# Fitting a minibinder to ribosomal protein L35Ae

A tryptophan stands out on one face of fungal ribosomal protein L35Ae, among strands that also carry valines, arginines and a methionine. This surface and its neighbouring loops are the target of a helical minibinder of 79 residues.

Target sequence: MGSTRLYSKGRVLGHKRAKRNTRPNTSLIQIEGVGSKEDAQFYLGKRVAFVYRAKKEVQGSKVRVIWGRVTRPHGSGGVVKSKFRSNLPPRAFGASVRIMLYPSNI

Starting binder: SEERKRELAAFIREMREELLEMGGASKEVYMSFLDYFKEMAEQAGLSGEPEVQEELQAFEQVAEEAKAAEEAAAEAAHQ

Folding the sequences together gives this model.
């Protein structure tokens, strides 16, 4: 990566499903500009922020964030699994997240 | 590096501006970003950089303003 950008964008593709139990805290993220499992390895351990605007106010604001971390690659096309601190809302499907590149592991 | 500190300061500022453009966040939301940015600055060795400190303090100020607004709203709701 030649750029010194501090975050990459990703897109929520869905939630990982276990056999009997859903794992709603784990989501599949397509990282923009990443097309291979090898390139996806760079993102392992990076923090992810899902920032969104909800319909109801909490503490005087509709703006919310859910933090998570990239855990491991999924498949060969630049998709990763990410575990979030709480369940993403139902509307998160197809939404953007930020994957924090800093601090650098390299 | 010199470029990295400017990028970090810009990121902190841009995130503050984005949250404000979305209508402003709660103190809890601002603090979660602030905690991340402080940790990021520490691990990068940039905590002492004036440019980074200026943006961290500006971010902290919006968090404090959000706290005051939350407290004012809670008082009004009690009325």
């Amino acid at each position: 990566m030649g750029s010194t950008r501090l975050y990459s964008k990703g897109r929520v593709l869905g939630h990982k499903r276990a056999k009997r139990n859903t794992r709603p805290n784990t989501s599949l993220i397509q990282i923009e500009g990443v097309g291979s499992k090898e390139d996806a390895q760079f993102y392992l351990g990076k923090r992810v922020a899902f920032v969104y605007r909800a319909k109801k106010e909490v503490q005087g604001s509709k703006v919310r964030v859910i933090w998570g971390r990239v855990t491991r690659p999924h498949g060969s096309g630049g998709v990763v699994k990410s575990k979030f601190r709480s369940n993403l809302p139902p509307r998160a499907f197809g939404a953007s997240v930020r994957i924090m590149l800093y601090p650098s592991n390299i | 590096s010199e470029e990295r500190k400017r990028e970090l300061a810009a990121f902190i500022r841009e995130m503050r501006e984005e949250l404000l453009e979305m209508g402003g966040a709660s103190k809890e939301v601002y603090m979660s970003f602030l905690d991340y940015f402080k940790e990021m600055a520490e691990q990068a060795g940039l905590s002492g950089e004036p440019e980074v400190q200026e943006e961290l303090q500006a971010f902290e100020q919006v968090a404090e303003e959000a706290k005051a607004a939350e407290e004012a709203a809670a008082e009004a709701a009690h009325q």

All structures and binding changes here are computed, and none has been checked by experiment. Each variant is made from, and compared with, the best design so far, called the reference. Mutations are always in the binder.

## 1. Glu7Asp

Glu7, in the first helix, rests against target Thr4 and Leu6. What does shortening it to aspartate do?

Binding is predicted to stay about the same, and the reference is kept. Asp7 loses Thr4 but retains Leu6, which suggests that the Thr4 contact matters little.

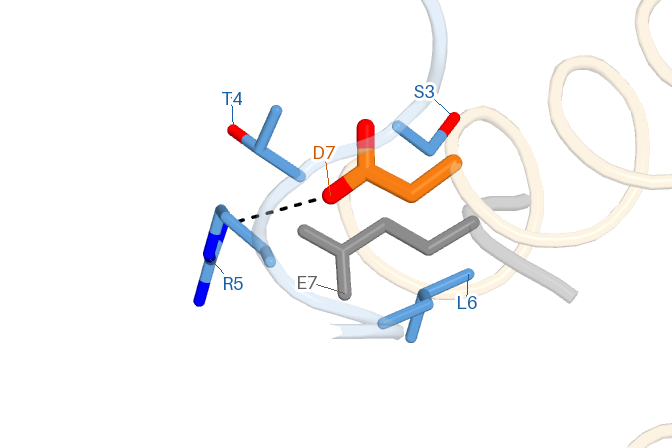
Glu7Asp beside target Thr4, Arg5 and Leu6, with the old side chain gray, the new one orange and target residues blue. In every panel, a dashed line is a polar contact in that particular model; a bond that most other predictions lack is treated as absent in the text.

## 2. Tyr36Phe

Tyr36, in the second helix, lies against target Arg47, Trp67 and Met100 and hydrogen-bonds to the backbone of Tyr102. What happens without its hydroxyl?

The mutation is predicted to weaken binding. Phe36 keeps the ring contacts, so the likely cost in this setting is a lost hydrogen bond with nothing gained in exchange.

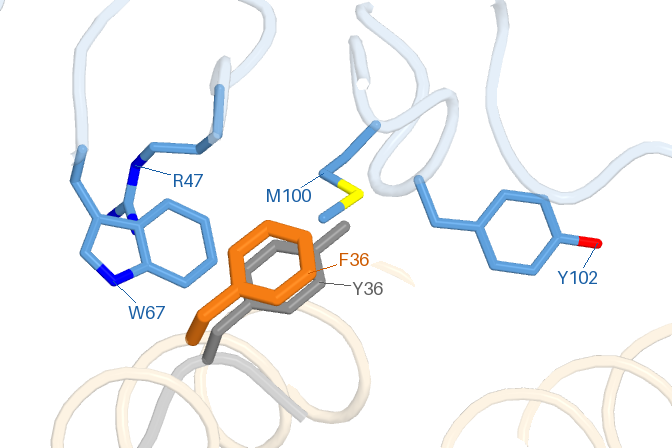
Tyr36Phe among target Arg47, Trp67, Met100 and Tyr102.

## 3. Phe11Tyr/Val29Lys

Phe11, in the first helix, meets target Leu6, Tyr7 and Met100, while Val29, in the second, touches target Val65. How do a hydroxyl and a charge fare here?

The pair is predicted to be severely damaging. No reliable bound structure emerges, so new contacts cannot be read. Burying polar groups in these oily spots is a plausible cause.

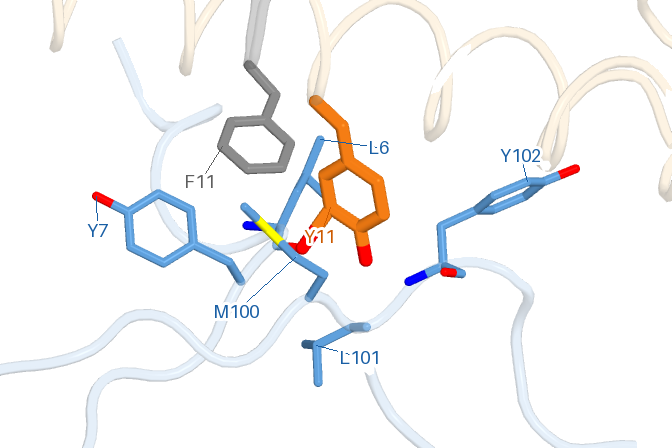
Phe11Tyr with target Leu6, Tyr7, Met100 and Tyr102.

## 4. Gly24Thr

Gly24, in the loop after the first helix, hydrogen-bonds through its backbone to target Ser61. What follows from giving it a side chain?

Weaker binding is predicted. Thr24 pairs with the backbone of target Lys62 and Val63, and binder Ser26 takes over the Ser61 bond, but binder Arg4 and Ala44 leave target Tyr102. The branched residue may reshape the loop and shift the whole binder.

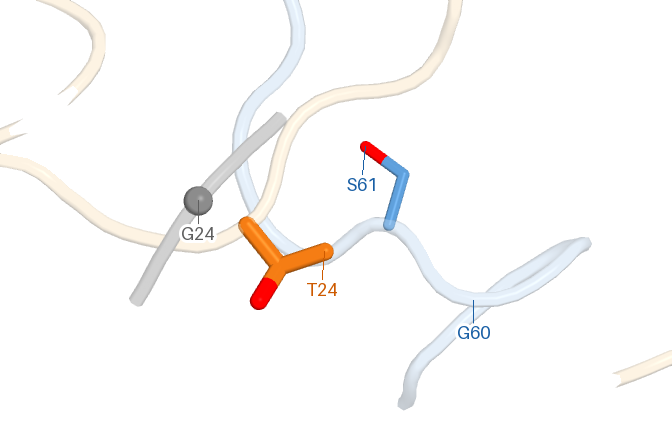
Gly24Thr next to target Gly60 and Ser61.

## 5. Arg4Met/Phe33Asn

Arg4, early in the first helix, touches target Tyr102, and Phe33, in the second, covers target Val51, Val65 and Trp67. What is the effect of replacing both?

This variant is predicted to weaken binding greatly, and it cannot be placed on the target with confidence. Removing a ring from a hydrophobic patch seems the likelier cause, though neither mutation is tested alone.

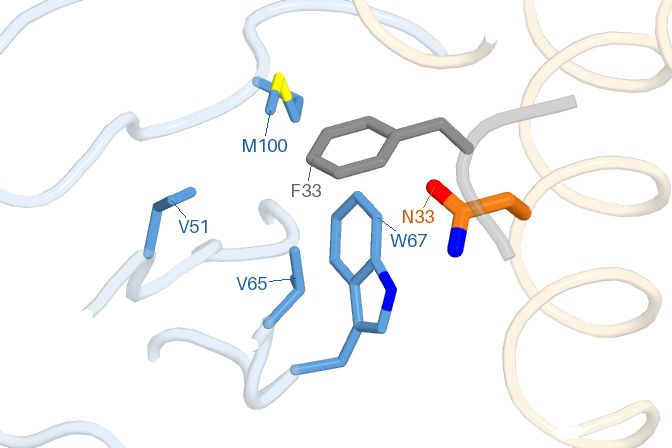
Phe33Asn with target Val51, Val65, Trp67 and Met100.

## 6. Ser26His/Ser32Asp

Loop residue Ser26 only grazes target Val58, Gln59 and Ser61. Ser32, in the second helix, leans on target Trp67 and hydrogen-bonds to it. How do larger side chains compare?

The predicted damage is large. His26 reaches target Lys62 and Arg64, and Asp32 keeps the Trp67 interactions. However, binder Met22, Gly24 and Phe33 lose their respective contacts with target Tyr52, Ser61 and Val51. The added bulk, the charge or both may unseat the binder.

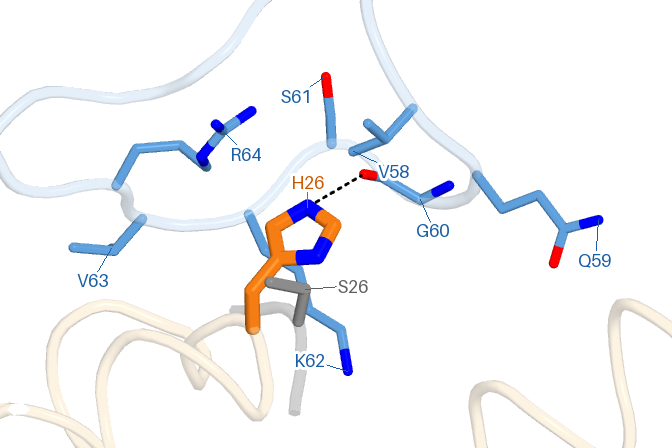
Ser26His along the target stretch from Val58 to Arg64.

## 7. Arg4Val/Val29Met

Arg4 contacts target Tyr102, and Val29 contacts target Val65. What if the first shrinks while the second lengthens?

Together they are predicted to weaken binding. Val4 just brushes target Arg5, Met29 spreads over target Val63, Arg64 and Val65, and binder Met15 meets target Arg98. Crowding at position 29 or the lost Tyr102 contact could outweigh these additions.

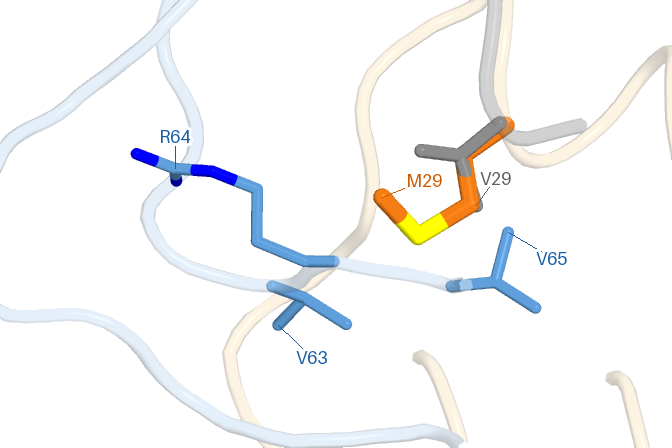
Val29Met against target Val63, Arg64 and Val65.

## 8. Glu70Gly

From the third helix, Glu70 reaches target Gln59. What does removing its side chain do?

The mutation is predicted to be damaging. Gly70 scarcely reaches target Gln59 and Gly60, and glycine's flexibility may also loosen the helix.

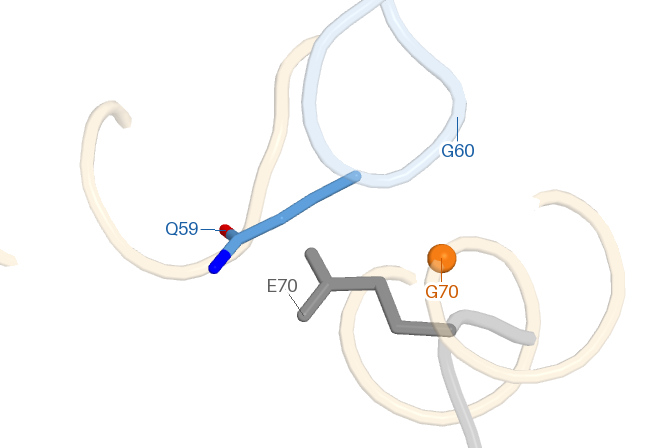
Glu70Gly near target Gln59 and Gly60.

## 9. Phe11Tyr

Phe11 sits against target Leu6, Tyr7 and Met100. How does tyrosine behave as the only mutation?

It is predicted to weaken binding, though less than Phe11Tyr/Val29Lys, implying that Lys29 adds harm in that pair. Tyr11 keeps the old partners and gains target Tyr102, which binder Arg4 loses, while binder Met15 meets target Arg98. The hydroxyl gains no hydrogen bond to the target and may be costly to bury.

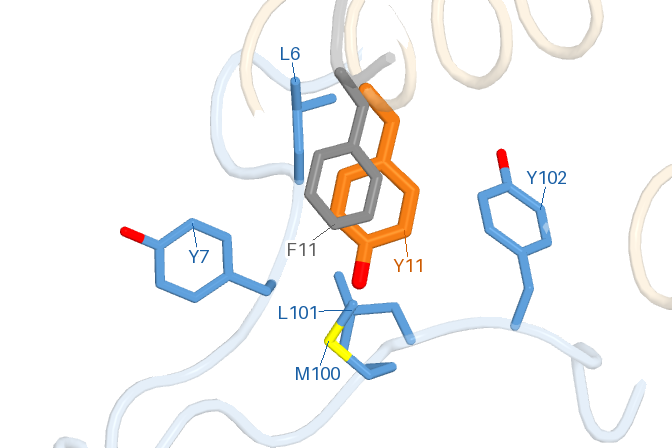
Phe11Tyr amid target Leu6, Tyr7, Met100 and Tyr102.

## 10. Glu7Gln/Val29Met

Glu7 touches target Thr4 and Leu6, and Val29 touches target Val65. What comes of neutralizing one and extending the other?

Much weaker binding is predicted. Gln7 keeps Leu6 and hydrogen-bonds to the Thr4 backbone, Met29 again spans target Val63 to Val65, and binder Met15 meets target Arg98. These contacts do not explain the drop, although Met29 is shared with variant 7.

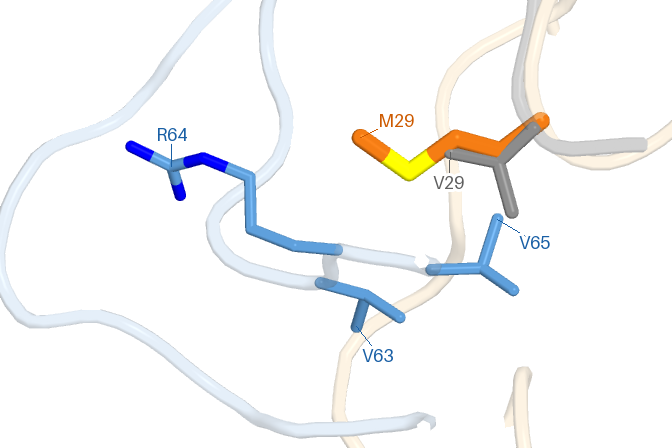
Val29Met beside target Val63, Arg64 and Val65.

## 11. Met15Ile

Met15, in the first helix, makes only glancing contact with target Arg98. What does a branched side chain change?

Met15Ile is predicted to strengthen binding and becomes the reference. Ile15 settles against Arg98, while binder Glu14 gains a salt bridge to that arginine and both touches and hydrogen-bonds to target Tyr7. The stiffer isoleucine may help hold these polar partners in place.

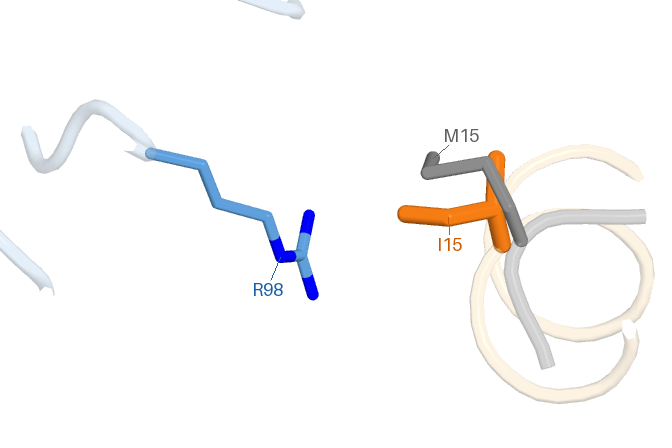
Met15Ile beside target Arg98.

## 12. Lys38Arg

Lys38, in the second helix, has no lasting contact with the target. Does arginine make a difference?

The swap is predicted to be tolerated, without gain, and is not kept. Arg38 likewise finds no steady partner. Binder Ser26 loses a hydrogen bond to target Gln59, and binder Ala44 leaves target Tyr102, apparently at little cost.

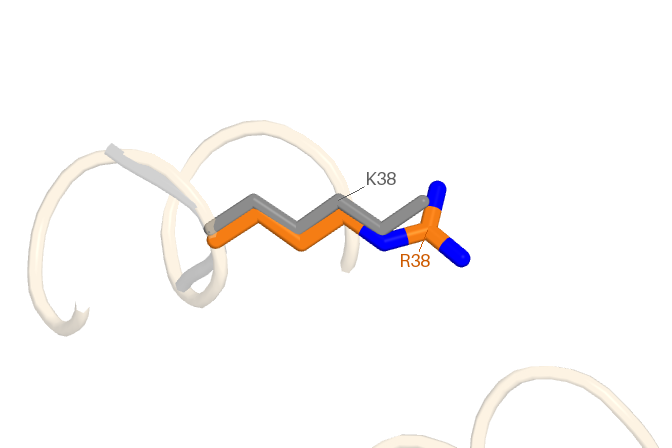
Lys38Arg, with no target residue close enough to draw.

## 13. Arg4Ala/Gln43Asp

In the current reference, Arg4 touches target Leu6 and Tyr102, and Gln43, in the second helix, touches target Pro103. What if both are shortened?

Predicted binding is essentially unchanged, so the reference stands. Ala4 loses contact, Asp43 keeps Pro103, and binder Glu28 gains a hydrogen bond to target Gln59, while some packing by binder Glu7, Glu14 and Ala44 disappears. Arg4 appears dispensable here.

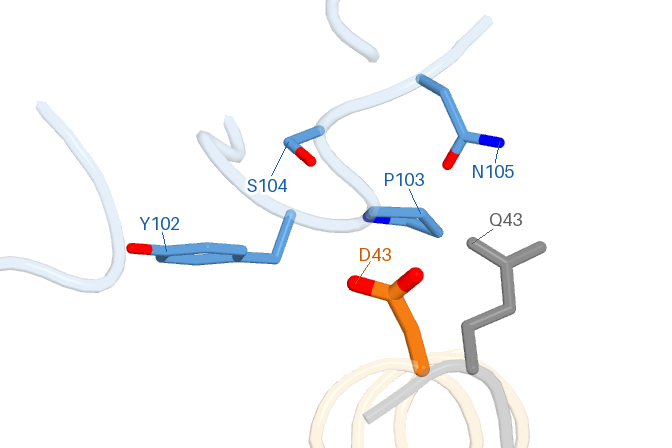
Gln43Asp near target Tyr102, Pro103, Ser104 and Asn105.

## 14. Ala25Val/Met40Val

Loop residue Ala25 rests on target Val63, and Met40, in the second helix, on target Tyr102. How does valine suit these positions?

The combination is predicted to be highly damaging. Both valines keep those partners, yet binder Glu14 loses its hold on target Tyr7 and Arg98. Either branched residue might shift the binder enough to break these interactions.

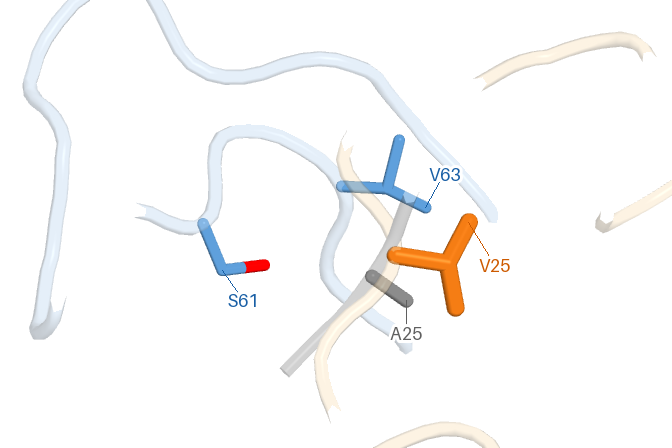
Ala25Val with target Ser61 and Val63.

## 15. Tyr36Phe/Lys38Arg

Tyr36 still contacts target Arg47, Trp67 and Met100 and bonds to the Tyr102 backbone, while Lys38 has no steady partner. What do these mutations do together?

They are predicted to be advantageous, and both enter the reference. Phe36 keeps the ring contacts and adds packing with target Tyr102 and Pro103. Arg38 stays free, and binder Ala44 leaves Tyr102.

Lys38Arg alone is neutral, which points to Phe36 or the combination. Unlike in variant 2, Ile15 and Arg38 are present, and the extra packing may now repay the lost hydrogen bond.

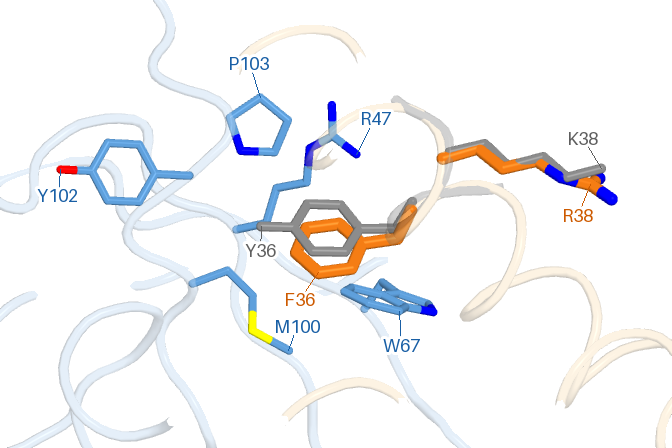
Tyr36Phe/Lys38Arg with target Arg47, Trp67, Met100, Tyr102 and Pro103.

## 16. Lys27Tyr/Ala44Leu

Neither Lys27 nor Ala44, both in the second helix, now touches the target steadily. What happens with more hydrophobic residues there?

The pair is predicted to strengthen binding and is carried forward. Leu44 reaches target Tyr102, which binder Phe36 gives up, while Tyr27 makes no lasting contact. Leucine against the aromatic ring is a plausible reason, but Tyr27 may contribute too.

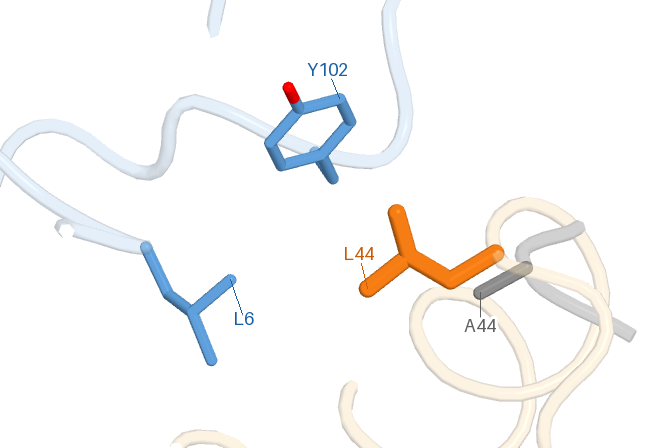
Ala44Leu near target Leu6 and Tyr102.

## 17. Glu7Met/Glu70Asn

Glu7 now touches target Leu6, and Glu70 target Gln59. What does removing both charges do?

The mutations are predicted to be tolerated but bring no advantage, so the reference remains. Met7 moves to target Thr4 and Arg5, while Asn70 keeps Gln59 and hydrogen-bonds to the backbone of target Gly60. Neither charge seems essential in this setting.

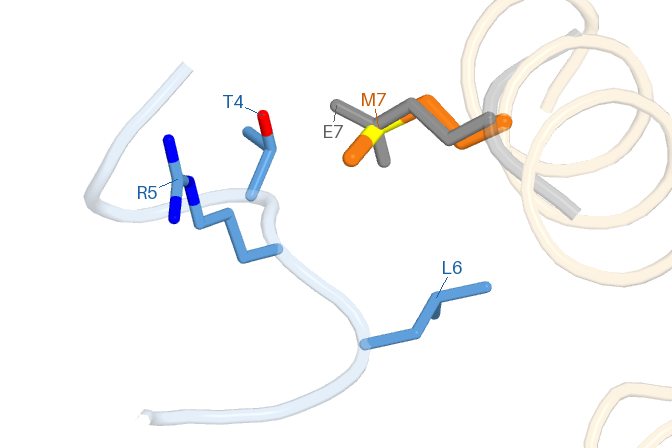
Glu7Met beside target Thr4, Arg5 and Leu6.

## What this target wants from a binder

The best design is variant 16, carrying Met15Ile/Lys27Tyr/Tyr36Phe/Lys38Arg/Ala44Leu. It is predicted to bind far more strongly than the start, and its interface is modelled with confidence.

Final binder: SEERKRELAAFIREIREELLEMGGASYEVYMSFLDFFREMAEQLGLSGEPEVQEELQAFEQVAEEAKAAEEAAAEAAHQ

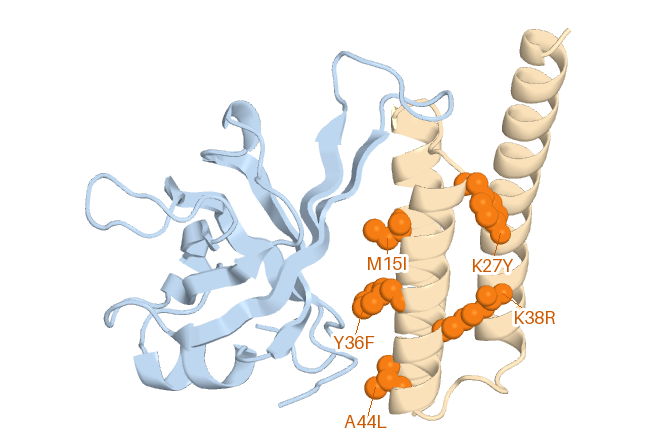
The final complex, with the target pale blue, the binder pale orange and side chains that differ from the start as orange spheres.

The predictions favor a hydrophobic centre: binder Phe11 against target Leu6, Tyr7 and Met100, compact Val29 against target Val65, and Phe33 and Phe36 around target Trp67. The preference for phenylalanine over tyrosine at position 36 depends on the surrounding sequence. Binder Met22, never varied, covers target Val51 to Arg53, while binder Met40 and Leu44 offer nonpolar surface to target Tyr102.

Around this centre, the favored design sets Ile15, Glu14 and Glu18 against target Arg98, pairs Glu39 with target Arg47, and hydrogen-bonds Ser32 to target Trp67. It keeps small loop residues at positions 24 to 26 and a side chain at 70 that reaches target Gln59.

The predictions disfavor a hydroxyl on the ring at 11, threonine at 24 and glycine at 70. On the less certain evidence of paired mutations, they also discourage long or charged residues at 29, a small polar residue at 33, and the pairs Ser26His/Ser32Asp and Ala25Val/Met40Val.